Client: How can an antibody grip a surface where acidic side chains sit among a histidine, hydrophobic patches and exposed loop backbone? The target is dihydrofolate reductase from a Verrucomicrobiales bacterium.

Target sequence: MVEVTLIAAVSADGFISCGRGIPWDLPEDKKHFRAYAEKKWLLLGRVTHSEMSGWFRDHHPLVMTRDAGCKVTPGQCVASVEEALHLAESADQPELLVCGGSQIYAEAMPFADKLVITHVDRILGAGLPFPKIHRQSWEPVSRIIHGTDALHDISFEIITWRRVAALPGAGWTVGEAA

Starting antibody Fv: VH: EVQLQESGPSLVKPSQTLSLTCSVTGDPRAADEISWIRKFPGNKLEYMGYIYKDGNKYYHPSLKSRISITRDTSKNQHYLQLSSVTTEDTATYYCANLLYHYWGEGTLVTVSA VL: DIVLTQSPATLSVTPGDSVSLSCRASQSISRKLHWYQQKSHESPRLLIKYATMSVSGIPSRFSGSGSGTDFTLSINSVETEDFGMYFCQQVYNKPYTFGGGTKLEIK

Co-folded model of the target and the binder:
């Protein structure tokens, strides 16, 4: 089986950066992403693939697009999350890592087993959205807090979320986060 | 409009090879992956295997010694061969694309002396 | 292999009734379960994918729920066109397997 994980940095008001004009500079979050993505199969859009040009080493990018003539290097094109999962399963991969952008996150969220979200303490007011994390469907399972320091003028926390239907006795109630 | 259509003999003798063709028309992405599924008398469904456009294949372990799934990209045709058949291979055979959820109409193959 | 047990084997109802069909997996399969309808002399038709996801062109009276080992297909206000066989399929691990089916028939 292949675990589907969405990894993203999200503003306090629910926006991701678009490909140009990243609204924050978080070196420790960049290190986190690079470490998490190492040697993994990635699902992403064409814009995100282009933005990550030169970052790919032992990765296997799958670029999701409706363009049947799509060709990318490195990686290959897929038309759906289901096709990406099928390829990852055929290659015995334990995880498919969804790296954005906004449309790709939206299409992948129904398939997601896990979310690794950097919650950035910044309000953007507008931008490309990340899908809403419904607290009745998701529970936090770990949390790492990064306060401000010499390299970070914005605090953030990295929360790993797992999908659950409603886990009795976990300190969460269905509907509280809805 | 996407259409998948199975064709081949409806009667096969025991010990012979069952050979079927799946023809795909419409959206060319419907041929990117073709799976074969069969339904036995009594409504039992069995996933037999697939071939993906890069040539990667999967065969059900119980069929691995007898099954061959191939394609001809120039004809948009996919082929199923099942060797050394017995009466237990009598079933309705379907080709399908399970990534976009298109199914052929199915073809009944009877294995009988 | 992962075994899917569907119950009941046959369900007799009157049009307008609301019904639930069960599929139980021999191990956790997360949400990696599909529901199909198959009428006489037709191919299977996908109704619900990944336990709960709607499929374009399928009437809203069909819905799915569950995760792990226990799954339910619900049909709100059965219509005459809904009679036939219903199968679940797991796509968690190869070989992918199907349940034995539930026959929905007119009372």
């Amino acid at each position: 089986m292949v675990e589907v994980t969405l990894i993203a940095a999200v503003s306090a008001d629910g926006f991701i950066s678009c490909g140009r004009g990243i609204p924050w500079d978080l070196p420790e979050d960049k290190k986190h992403f690079r470490a998490y993505a190492e040697k993994k199969w990635l699902l992403l859009g064409r814009v995100t693939h282009s933005e990550m040009s030169g970052w790919f080493r032992d990765h296997h990018p799958l670029v999701m697009t409706r363009d049947a003539g799509c060709k990318v290097t490195p990686g290959q094109c897929v038309a759906s999350v289901e096709e990406a999962l099928h390829l990852a399963e055929s290659a015995d991969q334990p995880e498919l890592l969804v790296c954005g952008g906004s449309q790709i996150y939206a299409e992948a969220m129904p398939f997601a087993d896990k979310l690794v979200i950097t919650h950035v303490d910044r309000i953007l007011g507008a931008g490309l959205p990340f899908p809403k994390i419904h607290r009745q469907s998701w529970e936090p399972v770990s949390r790492i807090i990064h306060g401000t320091d010499a390299l970070h003028d914005i605090s953030f926390e990295i929360i790993t979320w797992r999908r659950v239907a409603a886990l009795p006795g976990a300190g969460w109630t269905v509907g509280e986060a809805a | 409009e996407v259409q998948l259509q199975e064709s081949g003999p409806s009667l096969v003798k025991p010990s012979q090879t069952l050979s079927l063709t799946c023809s795909v028309t419409g959206d060319p992405r419907a041929a990117d992956e073709i799976s074969w599924i069969r339904k036995f008398p009594g409504n039992k469904l069995e996933y037999m295997g697939y071939i993906y456009k890069d040539g990667n294949k999967y065969y059900h372990p119980s069929l691995k010694s007898r099954i061959s799934i191939t394609r001809d990209t120039s004809k948009n045709q996919h082929y199923l061969q099942l060797s050394s058949v017995t009466t237990e291979d009598t079933a309705t055979y379907y080709c399908a694309n399970l990534l976009y959820h298109y199914w052929g109409e199915g073809t009944l193959v009877t294995v009988s002396a | 292999d992962i075994v899917l047990t569907q119950s009941p084997a046959t369900l007799s109802v009157t049009p307008g009734d609301s019904v639930s069909l069960s599929c139980r997996a021999s191990q956790s399969i997360s949400r990696k379960l599909h529901w199909y309808q198959q009428k006489s002399h037709e191919s299977p038709r996908l109704l619900i994918k990944y336990a709960t996801m709607s499929v374009s062109g399928i009437p809203s009276r069909f819905s799915g729920s569950g995760s792990g080992t226990d799954f339910t297909l619900s049909i709100n206000s059965v219509e005459t066109e809904d009679f036939g066989m219903y199968f679940c399929q797991q796509v968690y691990n190869k070989p992918y397997t199907f349940g034995g089916g539930t026959k929905l028939e007119i009372k």

Consultant: It has to balance charge, hydrogen bonding and shape. All structures and outcomes here come from computational prediction, and real binding may differ. Numbering is sequential along each chain. Binder residues carry HC or LC, for heavy or light chain; unlabelled residues are the target's.

Client: What about HC Asn56Leu with LC Asn93Ser? The asparagines only graze Ser90 and Met1, respectively.

Consultant: This design ranks lower than the start. It has no reliable pose, and such faint original contacts don't explain the drop.

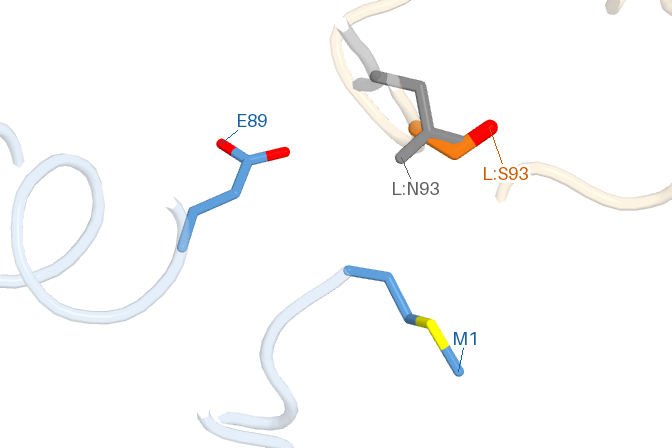
LC Asn93Ser near Met1 and Glu89, with the old side chain gray, the new one orange and the target blue. Throughout, dashed lines are the polar contacts of just the one model drawn; a bond that most other predictions lack is treated as absent in the text.

Client: And LC Arg31Trp with LC Asn93Trp? The arginine hydrogen-bonds to the backbone of Phe111 and Ala112 and rests against Arg163; the asparagine brushes Met1.

Consultant: Predicted affinity is far lower, and the pose is uncertain. Tryptophan probably cannot reproduce arginine's backbone bonds, though either edit could contribute.

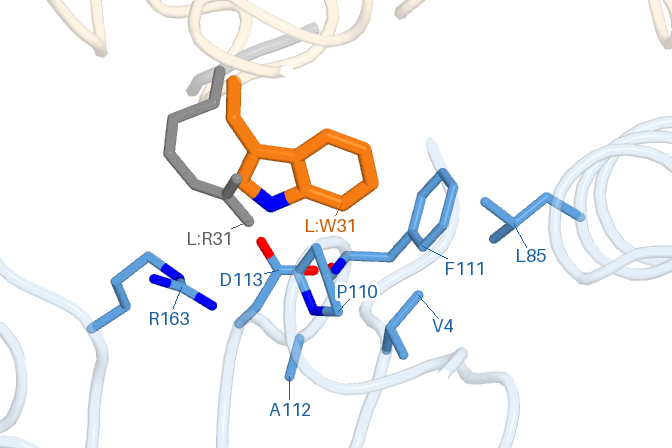
LC Arg31Trp laid onto the earlier pose, near Phe111, Ala112, Asp113 and Arg163.

Client: LC Tyr96 hydrogen-bonds to Glu89. What does LC Tyr96Phe do?

Consultant: It is expected to hurt. No dependable pose emerges, but only the hydroxyl is removed, which suggests that its bond matters here.

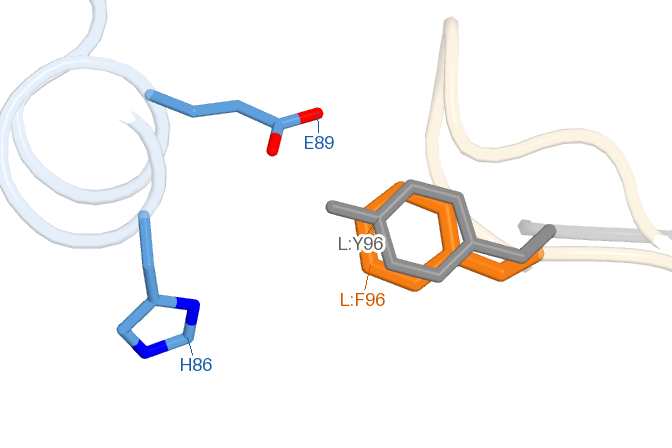
LC Tyr96Phe beside His86 and Glu89.

Client: What if LC Arg31Leu alone replaces the arginine that bonds to the Phe111 and Ala112 backbone?

Consultant: It is predicted to bind far worse, with no settled placement. This isolates the position: leucine's side chain donates no hydrogen bonds, and those apparently outweigh any repulsion from Arg163.

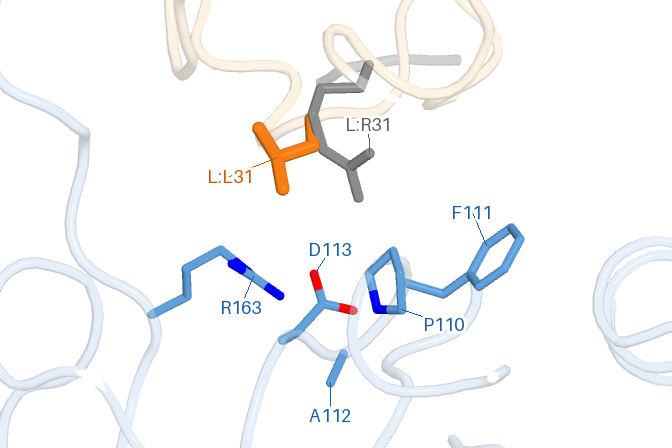
LC Arg31Leu near Phe111, Ala112, Asp113 and Arg163.

Client: Consider HC Arg29Trp with HC Tyr52Lys. The arginine bonds to the Thr65 backbone and contacts Ala68 and Ala79. The tyrosine bonds to Glu83 and lies against it and Leu87.

Consultant: The pair ranks far lower, and its pose is unclear. Lysine might suit Glu83 by charge, but it lacks the ring's flat surface, while tryptophan may forfeit the backbone bond.

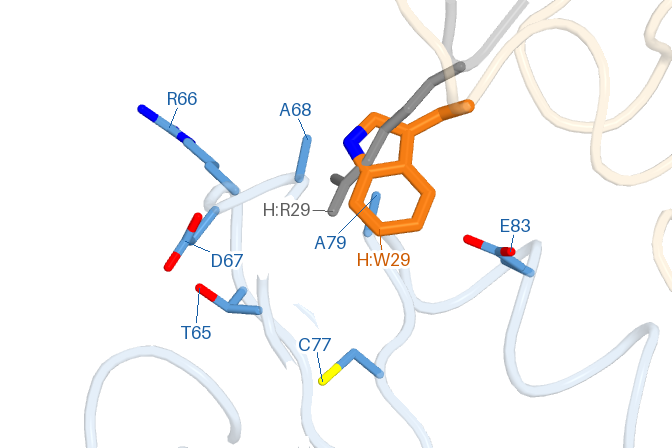
HC Arg29Trp laid onto the earlier pose, near Thr65, Arg66, Ala68 and Ala79.

Client: How about HC Asn56Thr with HC Leu99Val? The asparagine skims Ser90, and the leucine nestles against Glu83 and His86.

Consultant: Together they are expected to hurt greatly. There is no trustworthy pose to inspect. Valine may be too short to reach the helix, but threonine's share is unknown.

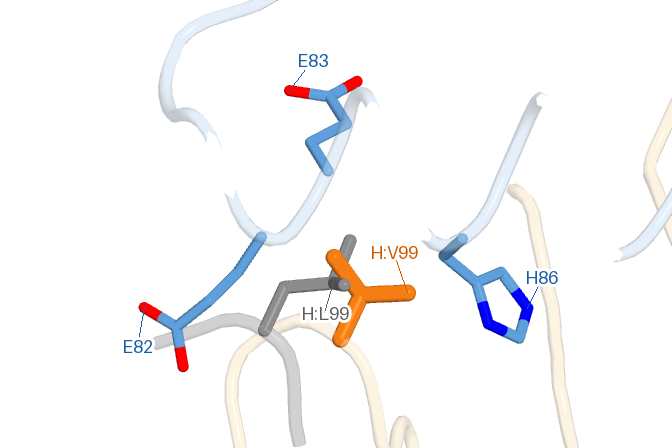
HC Leu99Val beside Glu82, Glu83 and His86.

Client: And HC Arg29Tyr with LC Met53Phe? That arginine holds the Thr65 backbone, and the methionine touches Pro110 and Phe111.

Consultant: Predicted affinity is much lower, with the pose unresolved. Rigid rings may fit poorly where flexible chains sat. Both aromatic replacements of HC Arg29 come with another edit, so its importance remains an inference.

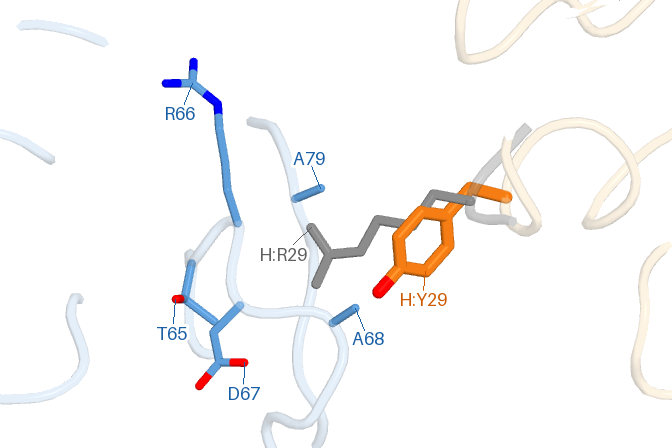
HC Arg29Tyr near Thr65, Arg66, Ala68 and Ala79.

Client: HC Glu33 touches His86 and hydrogen-bonds to it. What happens with HC Glu33Tyr?

Consultant: It ranks far higher and becomes the running best. Tyrosine lies against His86 without the hydrogen bond, and HC Leu99 gains contact with Glu82. A ring probably suits the histidine, and shedding negative charge may ease the approach to this acidic helix.

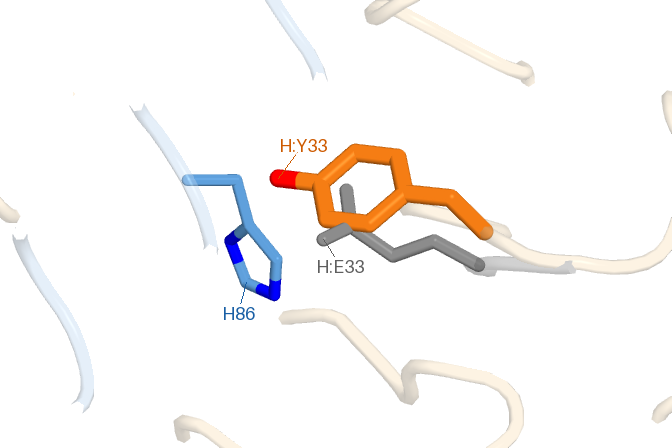
HC Glu33Tyr beside His86.

Client: Building on that, what about LC Tyr50Arg? The tyrosine contacts Glu82 and Phe111.

Consultant: Predicted affinity is about the same, so the running best stands. Arginine keeps Phe111 but forms no salt bridge with Glu82. Elsewhere, HC Lys53 loses a salt bridge to Glu83, and LC Arg31 its bond to Phe111. The contacts don't explain the tolerance.

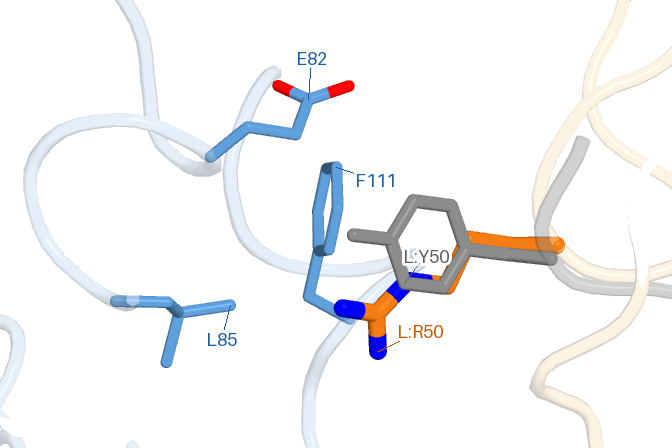
LC Tyr50Arg near Glu82, Leu85 and Phe111.

Client: Suppose HC Tyr33Ser and HC Tyr50Asp replace the tyrosines lying against His86?

Consultant: That design is predicted to bind worse. Neither new residue keeps a stable target contact, and LC Tyr96 loses its bond to Glu89. Short polar side chains seem to leave His86 uncovered.

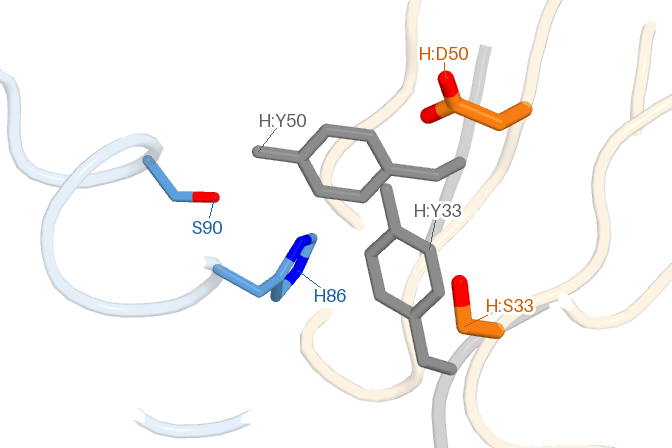
HC Tyr33Ser and HC Tyr50Asp near His86 and Ser90.

Client: What of HC Asn56Asp with LC Tyr96Val? In the running best, the asparagine hydrogen-bonds to Ser90 and the tyrosine to Glu89.

Consultant: They rank far lower. Aspartate keeps the Ser90 bond, while valine loses touch with the target. That fits the earlier cost of removing the hydroxyl, although added negative charge could also contribute.

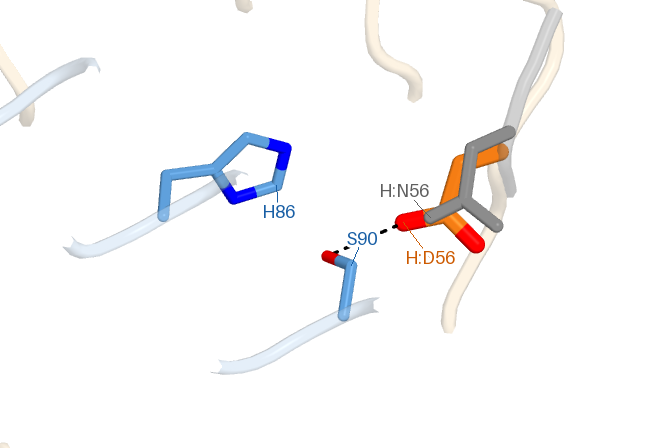
HC Asn56Asp near His86 and Ser90.

Client: LC Ser54 has no lasting contact with the target. Does LC Ser54Leu matter?

Consultant: The ranking hardly moves, and the edit isn't kept. Leucine is out of reach too. The HC Lys53 bridge to Glu83 disappears again, so it may be dispensable.

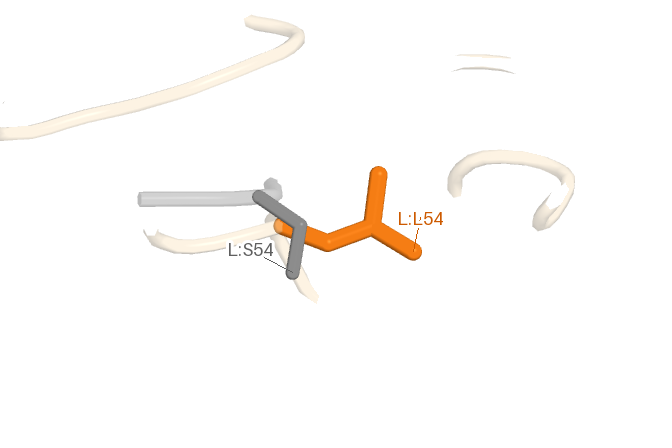
LC Ser54Leu, with no target residue close enough to draw.

Client: And LC Lys32Arg with LC Thr52Phe? The lysine bonds to the Val2 backbone; the threonine makes no regular contact.

Consultant: This pair is expected to help, and both edits join the running best. Arginine retains the Val2 bond, touches Met1 and forms a salt bridge with Glu89, while phenylalanine reaches Pro110. Arginine's broad charged tip and the added hydrophobic contact are both plausible reasons, but cannot be separated.

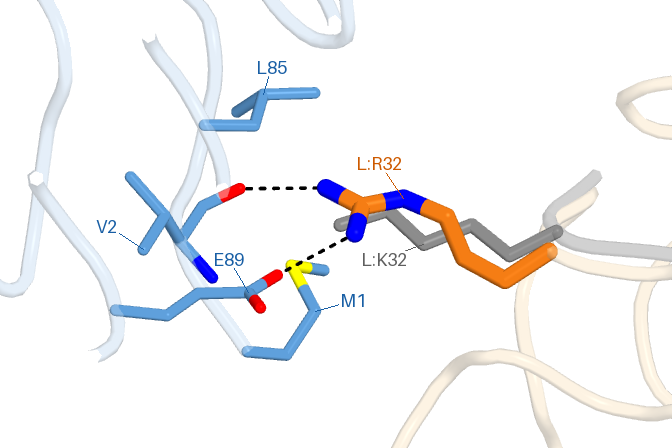
LC Lys32Arg near Met1, Val2, Leu85 and Glu89.

Client: What about LC Ser30Asp with LC Tyr50Leu? The serine grazes Asp113, and the tyrosine meets Glu82 and Phe111.

Consultant: Predicted affinity is far lower. Aspartate just brushes Met1, and leucine keeps only Phe111, though LC Arg32 gains a salt bridge to Asp113. Aspartate may be unwelcome near Asp113, or leucine too small. Losing Glu82 alone is an unlikely explanation, since arginine at LC position 50 loses it too.

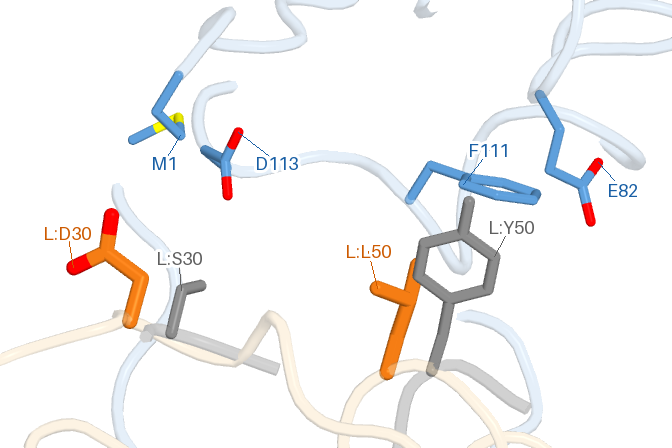
LC Ser30Asp and LC Tyr50Leu near Met1, Glu82, Phe111 and Asp113.

Client: Suppose LC Tyr50Leu, again replacing the ring on Glu82 and Phe111, comes with LC Arg32Tyr? That arginine engages Met1, Val2 and Glu89.

Consultant: The design is predicted to bind much worse, and its placement is uncertain. Tyrosine cannot form the Glu89 salt bridge. The leucine, shared with the previous design, is also suspect, but never appears alone.

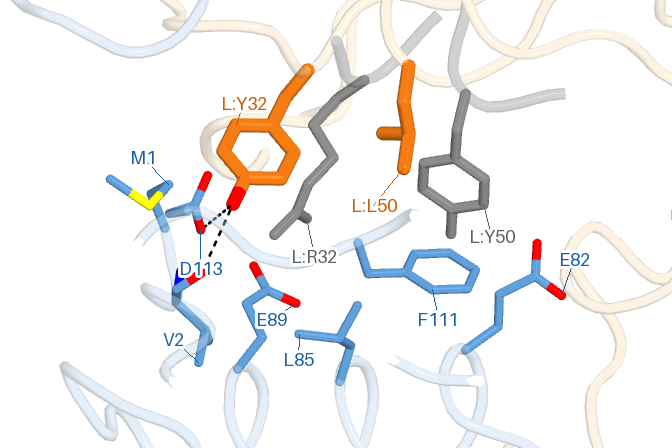
LC Arg32Tyr and LC Tyr50Leu near Val2, Glu82, Glu89 and Phe111.

Client: And HC Tyr100Arg with HC His101Tyr? The tyrosine touches Ala79 and bonds to Glu83; the histidine bonds to Glu82.

Consultant: This ranks higher and becomes the running best. The new tyrosine both bonds to Glu82 and rests against it, while arginine has no persistent contact. The added packing may help, as may positive charge near the acidic helix, but neither edit is isolated.

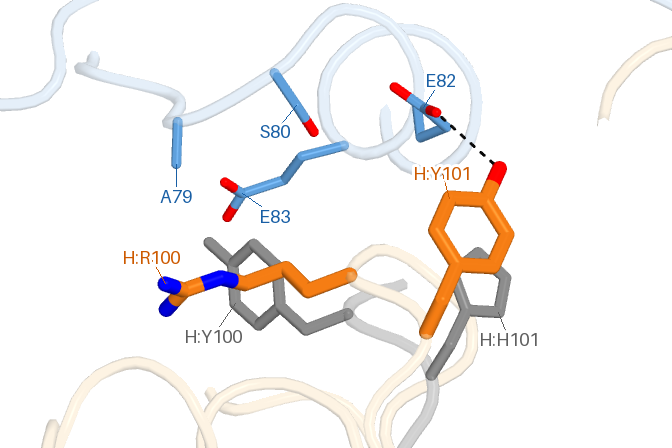
HC Tyr100Arg and HC His101Tyr near Ala79, Ser80, Glu82 and Glu83.

Client: Which design is best overall?

Consultant: That one, carrying HC Glu33Tyr, HC Tyr100Arg, HC His101Tyr, LC Lys32Arg and LC Thr52Phe. It ranks far higher than the start, and its predicted interface is confident.

Final sequence: VH: EVQLQESGPSLVKPSQTLSLTCSVTGDPRAADYISWIRKFPGNKLEYMGYIYKDGNKYYHPSLKSRISITRDTSKNQHYLQLSSVTTEDTATYYCANLLRYYWGEGTLVTVSA VL: DIVLTQSPATLSVTPGDSVSLSCRASQSISRRLHWYQQKSHESPRLLIKYAFMSVSGIPSRFSGSGSGTDFTLSINSVETEDFGMYFCQQVYNKPYTFGGGTKLEIK

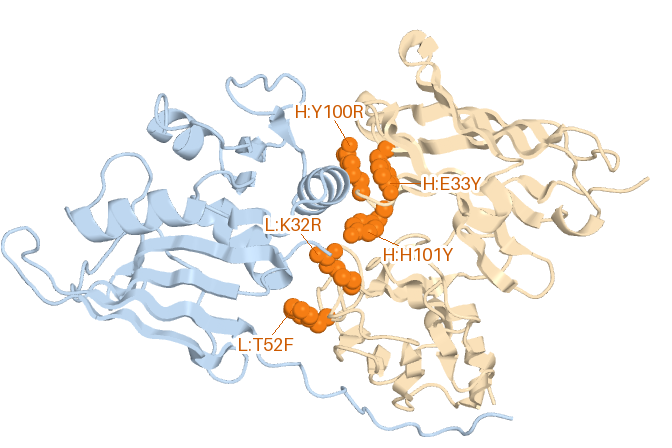
The whole final complex, with the target pale blue, the binder pale orange and the changed side chains as orange spheres.

Client: So what does this target want?

Consultant: The predictions favor rings and hydrophobic bulk along the acidic helix: HC Tyr33, HC Tyr50 and HC Tyr52 around His86, with HC Leu99 alongside and HC Tyr101 at Glu82. At the loops they favor arginines that can bond to exposed backbone: LC Arg31 at Phe111 and Ala112 most clearly, LC Arg32 at Val2 while bridging to Glu89, and probably HC Arg29, which now bonds to Arg66. LC Phe52 and LC Met53 supply hydrophobic cover for Pro110, and LC position 50 accepts tyrosine or arginine against Phe111.

They favor keeping LC Tyr96 too, although its Glu89 bond is not among the final contacts. They argue against replacing those arginines with hydrophobic or aromatic residues, shrinking the side chains on the helix, or adding acids nearby, though much of that evidence comes from paired edits.